# Reshaping a minibinder for a Nitrospira DUF1902 protein

Our starting design was an 85-residue minibinder that laid a four-stranded sheet against its target, a DUF1902 domain-containing protein from an unclassified Nitrospira. Every structure and outcome here reflects how a prediction model saw the interface, and none was measured in a lab.

Target sequence: MKKPASVTLNVLGVREGETWCAIALEMSLLGYGKTFEKAFEDLQETIIAQVTYAIDHHQTIDHIFIPAEPHYFELHARLKSEALKNRFLNRIQSQQTVYRVGSMRVPRIKASSRPEPQPVS

Starting design: MFEEKIYNILKGAIEELEREVLRRSSSSSVAVAQRLFEVLVDGRPYPVLVFVKVKKKDDGSVIEAYLSLPYKGRIRIIRIFIKRV

Computed backbone of the complex, before any changes:
């Protein structure tokens, strides 16, 4: 049996002092932790909570898809590009001590059990 | 100083989102509310994300509030508070 499709979110990690924040750019949701990995886990829990609430209260995708300001996406793209370039040049980039880039797969949440188009009268 | 100006402008919005997450938390172990604002500081507009989250813990609920904005070529995350409710 085929796996259900999943949605991939762009994740930007930002270190502020002794803590990390992980930001899901398409949903403007934040997770926190002592490491990026812990912030990422916290973000996942937060995403699940938001989506679960939206489903339970019959909210549309517009209530949960709230993209971050464009600069966040631009920074994410630049960091990905710089990481790729550094691998080509076999170099280590110190910017990774303040920023991280990642992605998170979220399973496509239960396709509506009542997806039928309404019959025209 | 700059962060304080943003906070002072958004204090009411933070309180509103705080009330929203507390209302949601009656039926969930984690609740979150976020909203994007455009804030004028010294005549310049800044896009600011306000993010509030509550988590139920073994010994009570914890509520956290944050601001995030692009500022001087960086992404800033500003912790407003973490408190027990």
């Amino acid at each position: 049996m085929k796996k259900p499709a999943s949605v991939t979110l762009n994740v930007l990690g930002v270190r502020e002092g002794e803590t990390w924040c992980a930001i899901a750019l398409e949903m403007s949701l934040l997770g926190y932790g002592k490491t990026f990995e812990k912030a990422f886990e916290d973000l996942q829990e937060t995403i699940i909570a938001q989506v679960t609430y939206a489903i339970d209260h019959h909210q549309t995708i517009d209530h949960i898809f709230i993209p971050a300001e464009p600069h966040y996406f631009e920074l994410h793209a630049r960091l990905k590009s710089e990481a790729l370039k550094n691998r080509f040049l076999n170099r280590i980039q110190s910017q990774q001590t303040v920023y991280r880039v990642g992605s998170m797969r979220v399973p496509r949440i239960k396709a509506s059990s009542r997806p039928e188009p309404q019959p025209v009268s | 100083m700059f962060e304080e100006k943003i906070y002072n402008i958004l204090k009411g919005a933070i309180e509103e989102l705080e009330r929203e997450v507390l209302r949601r938390s009656s039926s969930s172990s984690v609740a979150v509310a976020q909203r994007l604002f455009e804030v004028l500081v010294d005549g310049r507009p800044y896009p600011v994300l306000v993010f509030v989250k509550v988590k139920k813990k073994d010994d009570g609920s914890v509520i956290e509030a944050y601001l995030s904005l692009p500022y001087k070529g960086r992404i800033r995350i500003i912790r407003i508070f973490i408190k027990r409710v």

In the middle of the sheet, binder V32 and F51 packed against target L29, with F51 also covering L30. Binder K53 and K55 formed salt bridges with target D42. At one edge, binder I75 and I77 rested on a largely nonpolar patch around target V14, I23 and Y72.

## Trial 1

We began with V to L at position 32, F to I at position 51 and I to W at position 75. Together they were predicted to be strongly deleterious.

The model could no longer place the binder reliably. Tryptophan may have been too bulky beside target V14 and Y72, but the other substitutions also altered packing residues.

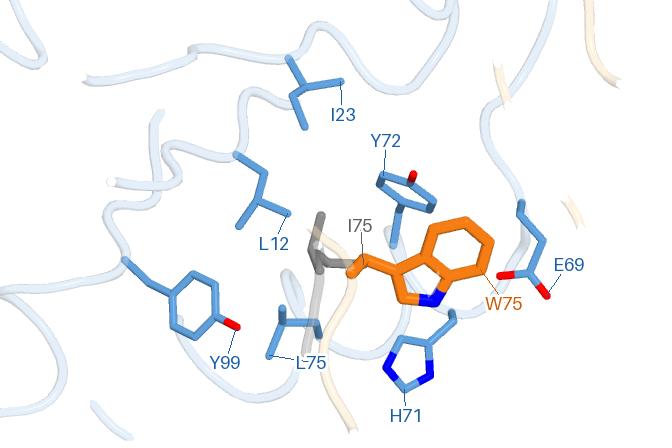
I to W at position 75, laid onto the earlier pose near target Y72 and Y99, with the old side chain gray, the new one orange and target residues blue. Each close-up shows one of several predicted models, with close polar atoms joined by dashes; the text goes by what most predictions agree on, which may be fewer bonds.

## Trial 2

Next came L to Y at position 36, R to P at position 74 and I to L at position 77, with a deleterious predicted effect.

The tyrosine reached target A68 and E69, but binder L77 kept only target C21 and I23, losing V14, Y32 and the backbone hydrogen bond to E16. Isoleucine's branching may suit this strand better, though proline could also have distorted it.

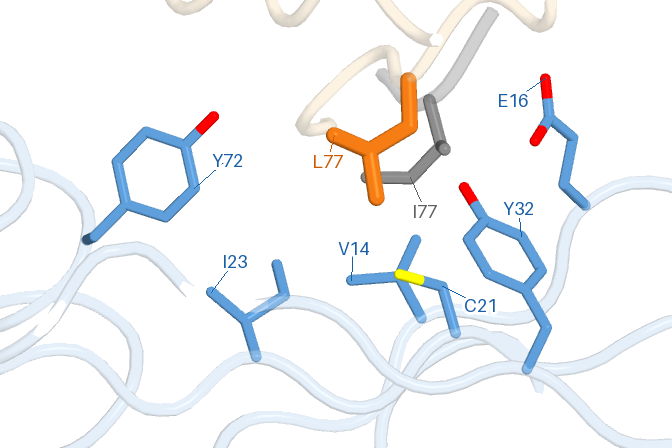
I to L at position 77, with target V14, E16, C21 and I23.

## Trial 3

Q to L at position 34, P to I at position 47 and I to A at position 75 were predicted to be severely deleterious.

No dependable pose emerged. Leucine could not supply the glutamine's hydrogen bonds to target M27 and Q50, and alanine may have left a hollow beside target V14.

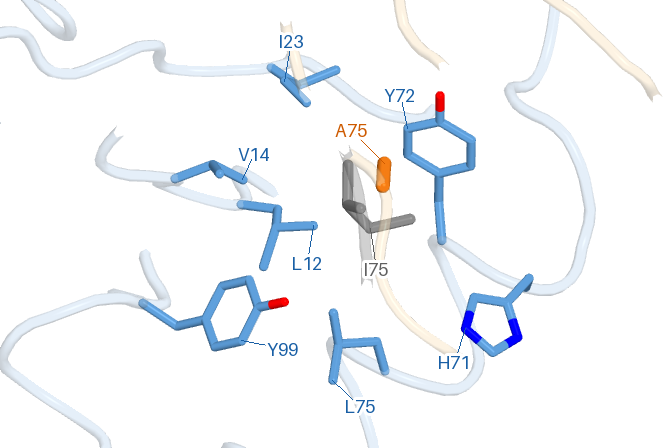
I to A at position 75, laid onto the earlier pose near target V14 and Y72.

## Trial 4

This trial combined R to I at position 24, P to V at position 70 and I to V at position 75. The prediction was beneficial, making this the best design so far, with all three carried forward.

Each new residue kept its predecessor's partners. Nearby, binder G73 gained a backbone hydrogen bond to target H71, while binder Q34 traded its bond to target Q50 for one to the S28 backbone. Valine suits strands better than proline and may have helped the sheet settle, but no substitution was tested alone.

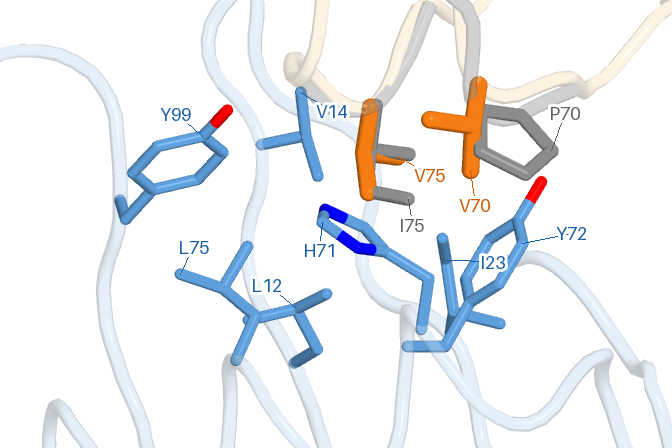
I to V at position 75 and P to V at position 70, with target V14, H71 and Y72.

## Trial 5

V to I at position 30, Q to R at position 34 and L to H at position 36 were predicted to be beneficial. All three entered the new best design so far.

Binder I30 added packing on target T46. The arginine kept the hydrogen bonds to the backbone of target M27 and S28 and also reached that of I64. Where leucine had only grazed the target, histidine bonded to its S28 and the P67 backbone. Polar side chains plausibly suited these exposed backbone groups.

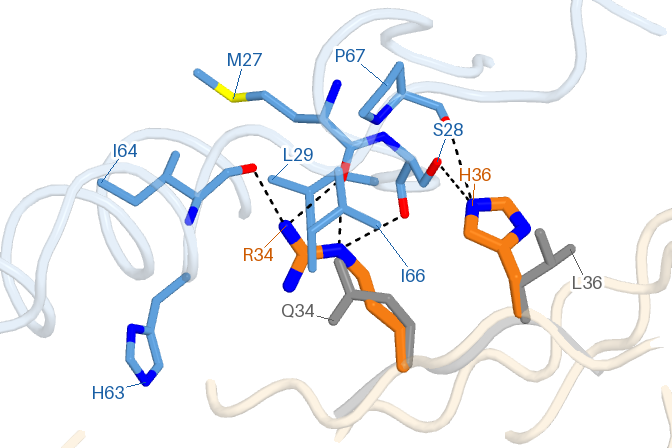
Q to R at position 34 and L to H at position 36, with target M27, S28, I64 and P67.

## Trial 6

For R to E at position 34, F to T at position 51 and E to M at position 64, the forecast was strongly deleterious.

The binder's placement became uncertain. Glutamate cannot donate hydrogen bonds to backbone carbonyls as arginine can, and threonine offered much less surface to target L29 and L30. Either could have contributed.

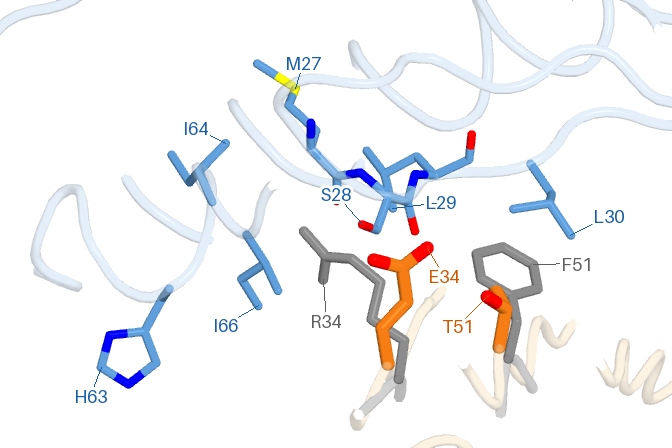
R to E at position 34 and F to T at position 51, laid onto the earlier pose near target M27, S28, L29 and L30.

## Trial 7

V to Y at position 32, K to H at position 53 and K to R at position 55 came out as heavily deleterious in the prediction.

The tyrosine left target L29 for A49 and Q50. Histidine, shorter and mostly uncharged, lost the lysine's salt bridge to target D42 and its hydrogen bonds to L30 and T46. Binder R55 still paired with target D42, so the other substitutions seemed likelier causes.

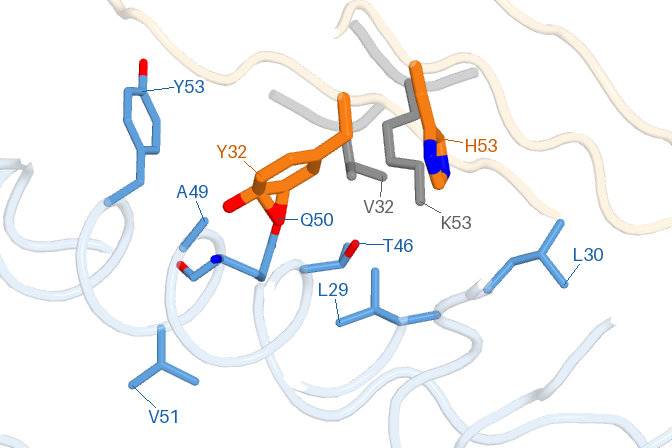
V to Y at position 32 and K to H at position 53, with target L29, L30, T46 and Q50.

## Trial 8

We then saw R to W at position 34, L to G at position 49 and K to R at position 55, a set predicted to be deleterious.

Tryptophan packed on target S28 and I66 but gave up the arginine's hydrogen bonds. Glycine lost the leucine's contact with target S28 and may have loosened the strand. Binder R55 bridged both target D42 and E45, apparently without compensating.

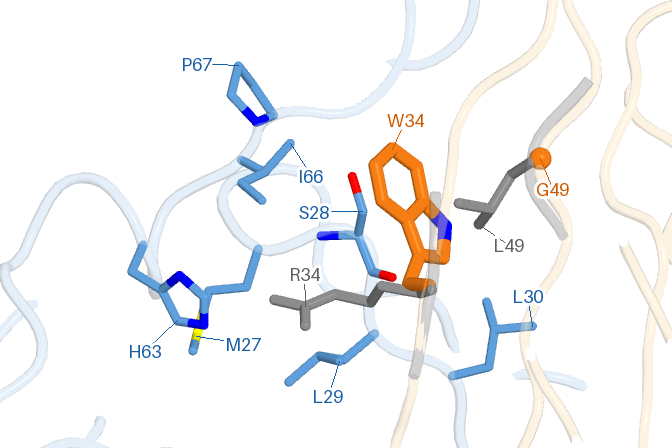
R to W at position 34 and L to G at position 49, with target M27, S28 and I66.

## Trial 9

V to L at position 32, F to T at position 51 and R to Q at position 79 gave a deleterious prediction.

Binder L32 still packed on target L29, while Q79 fell away from target Y32. The threonine merely brushed target L30, suggesting that it was too small to replace the ring's cover over both leucines.

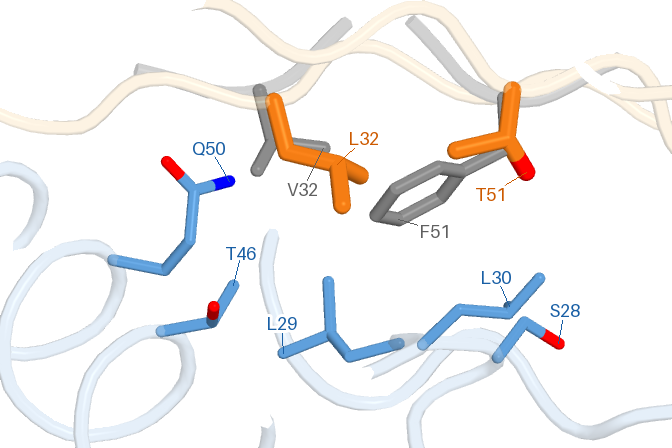
V to L at position 32 and F to T at position 51, with target L29, L30 and T46.

## Trial 10

Here, P to V at position 47, K to S at position 55 and R to P at position 76 were predicted to be sharply deleterious.

Valine kept the packing on target E69, but the salt bridges from binder 55 to target D42 and from binder 76 to target E16 vanished. Proline, lacking a backbone NH, may also have disturbed the edge strand, where binder V75 lost its hydrogen bond to target Y99.

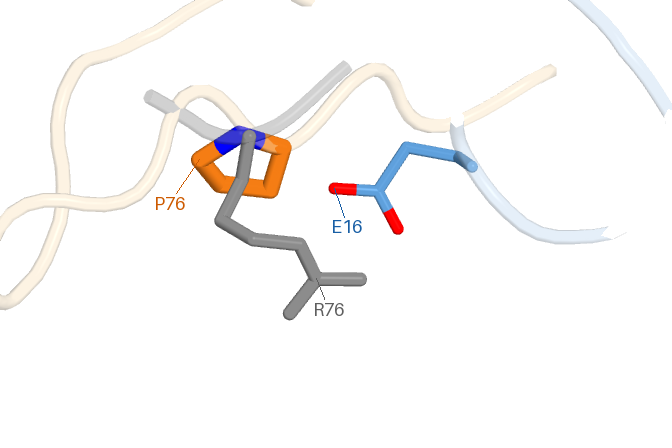
R to P at position 76, with target E16.

## Trial 11

P to R at position 47, F to Y at position 51 and R to E at position 74 were predicted to be neutral, and were not kept.

Tyrosine preserved the ring's packing and added a hydrogen bond to the target L30 backbone. Binder R47 gained a salt bridge with target E69. However, binder H36 lost its hydrogen bonds, perhaps offsetting those gains.

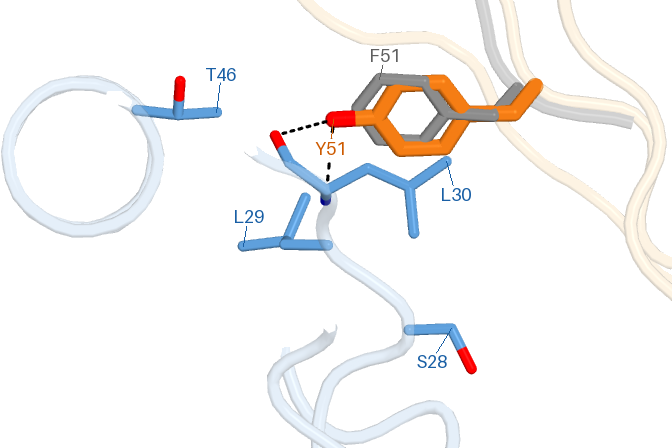
F to Y at position 51, with target L29 and L30.

## Trial 12

With R to I at position 34, P to Y at position 47 and Y to I at position 66, the predicted effect was deleterious.

Binder I34 replaced hydrogen bonds with packing on target S28 and I66. Binder I66 touched target C21 and L30 but left Y32, and binder V32 lost its packing on target L29 and Q50. Thinner packing across the middle may have been responsible.

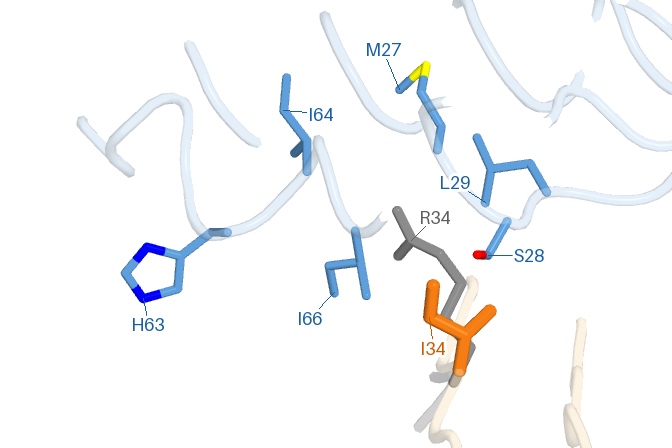
R to I at position 34, with target M27, S28, I64 and I66.

## Trial 13

R to F at position 34, E to S at position 64 and R to N at position 74 gave a neutral prediction, leaving the best design so far unchanged.

Phenylalanine packed on target S28, L29 and I66, and the asparagine hydrogen-bonded to target Y99. The arginine's hydrogen bonds at binder 34 therefore seemed replaceable, at least in this combination.

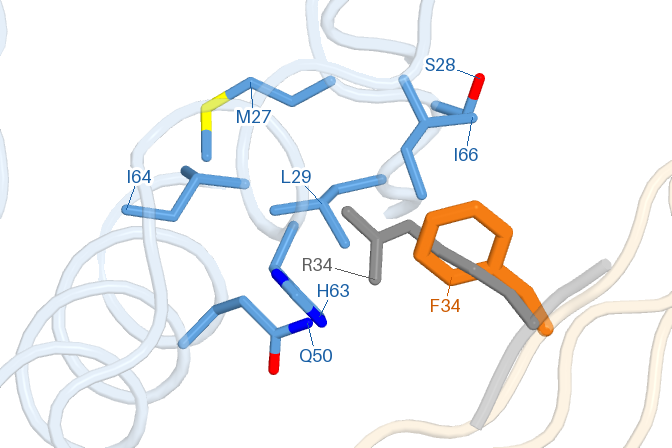
R to F at position 34, with target S28, L29 and I66.

## Trial 14

S to L at position 27, V to I at position 70 and R to N at position 79 were predicted to be neutral.

Leucine gained packing on target Y53, and isoleucine kept the valine's contacts with target H71 and Y72. The asparagine let go of target Y32, hinting that this contact contributed little.

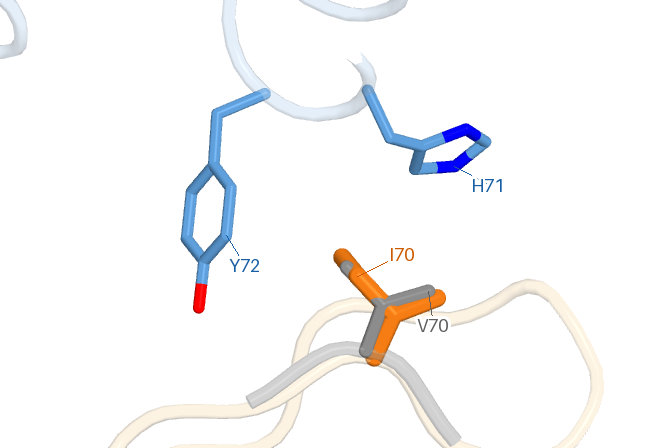
V to I at position 70, with target H71 and Y72.

## Trial 15

The model rated Y to F at position 66, L to R at position 69 and R to E at position 76 as deleterious.

Phenylalanine retained the packing on target L30 and Y32, and binder R69 kept the backbone bond to target Y72. The likeliest cause was binder E76, which replaced the salt bridge to target E16 with a like charge.

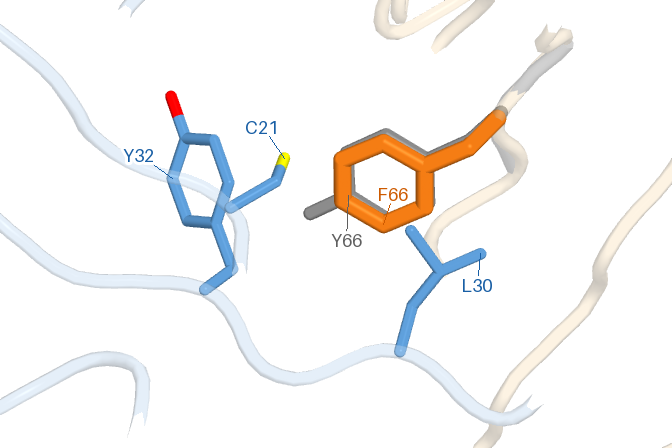
Y to F at position 66, with target C21, L30 and Y32.

## Trial 16

A neutral prediction followed I to T at position 24, S to V at position 68 and R to M at position 79.

Valine exchanged the serine's hydrogen bond to target Y72 for packing on L30 and Y72, plausibly an even trade. Threonine and methionine only skimmed target Y53 and Y32, respectively.

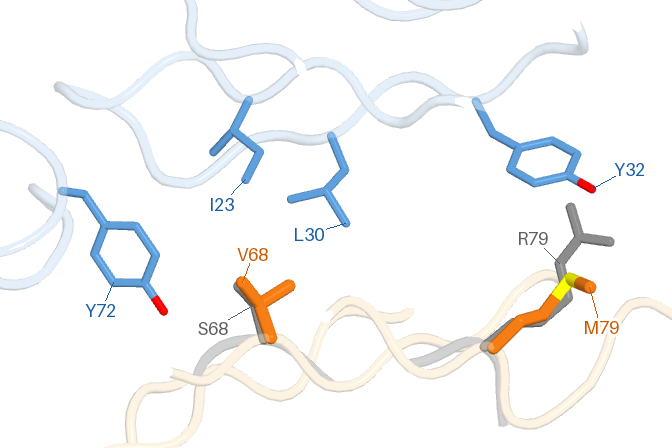
S to V at position 68 and R to M at position 79, with target L30, Y32 and Y72.

## Trial 17

R to K at position 34, L to G at position 69 and R to G at position 79 were predicted to be neutral.

Lysine, another long hydrogen-bond donor, still reached the backbone of target M27 and I64. Binder G69 kept its bond to target Y72, which needed only backbone. Losing binder 79's contact with target Y32 carried no evident cost.

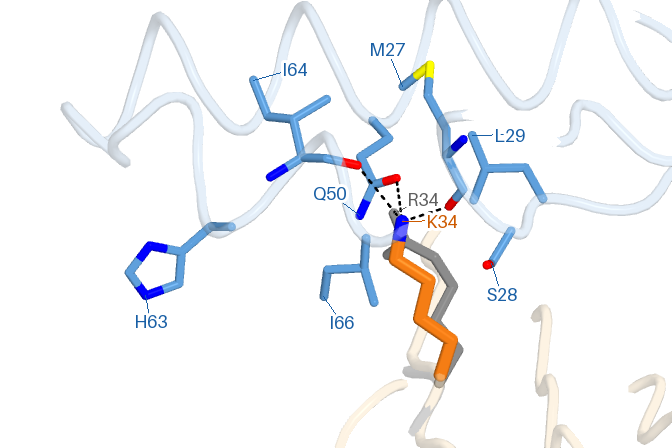
R to K at position 34, with target M27, Q50 and I64.

## What this target wants

The best design overall came from trial 5 and included the substitutions of trial 4. Its predicted interface was confident and ranked above the starting one.

Final design: MFEEKIYNILKGAIEELEREVLRISSSSSIAVARRHFEVLVDGRPYPVLVFVKVKKKDDGSVIEAYLSLVYKGRVRIIRIFIKRV

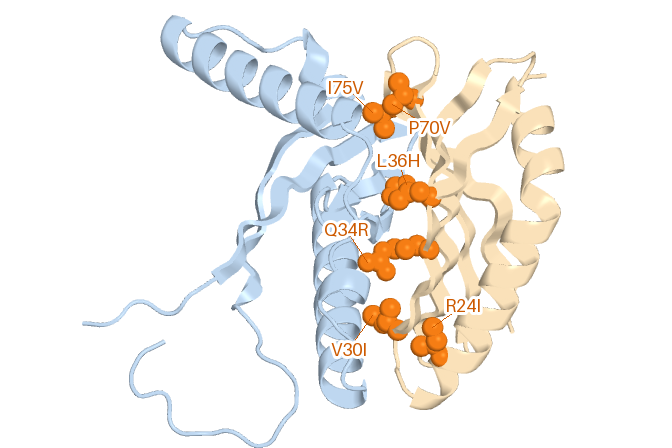
The final complex, with the target pale blue, the binder pale orange and side chains that differ from the start as orange spheres.

Because substitutions came in groups, these preferences remain inferences. The predictions favored an aromatic ring at binder 51 over target L29 and L30, with valine at binder 32 beside it. Along the edge, they favored compact, branched side chains at binder 70, 75 and 77, facing target V14, I23 and Y72.

They also favored positive charges at binder 53 and 55 for target D42, and at binder 76 for target E16. Arginine at binder 34 and histidine at 36 suited the target's loops, although lysine or phenylalanine at 34 was tolerated. The side chains at binder 69 and 79 seemed to matter little.

The predictions argued against removing those salt bridges, shrinking the ring at binder 51, placing tiny or bulky residues at 75, or putting proline at 74 or 76 in the edge strand.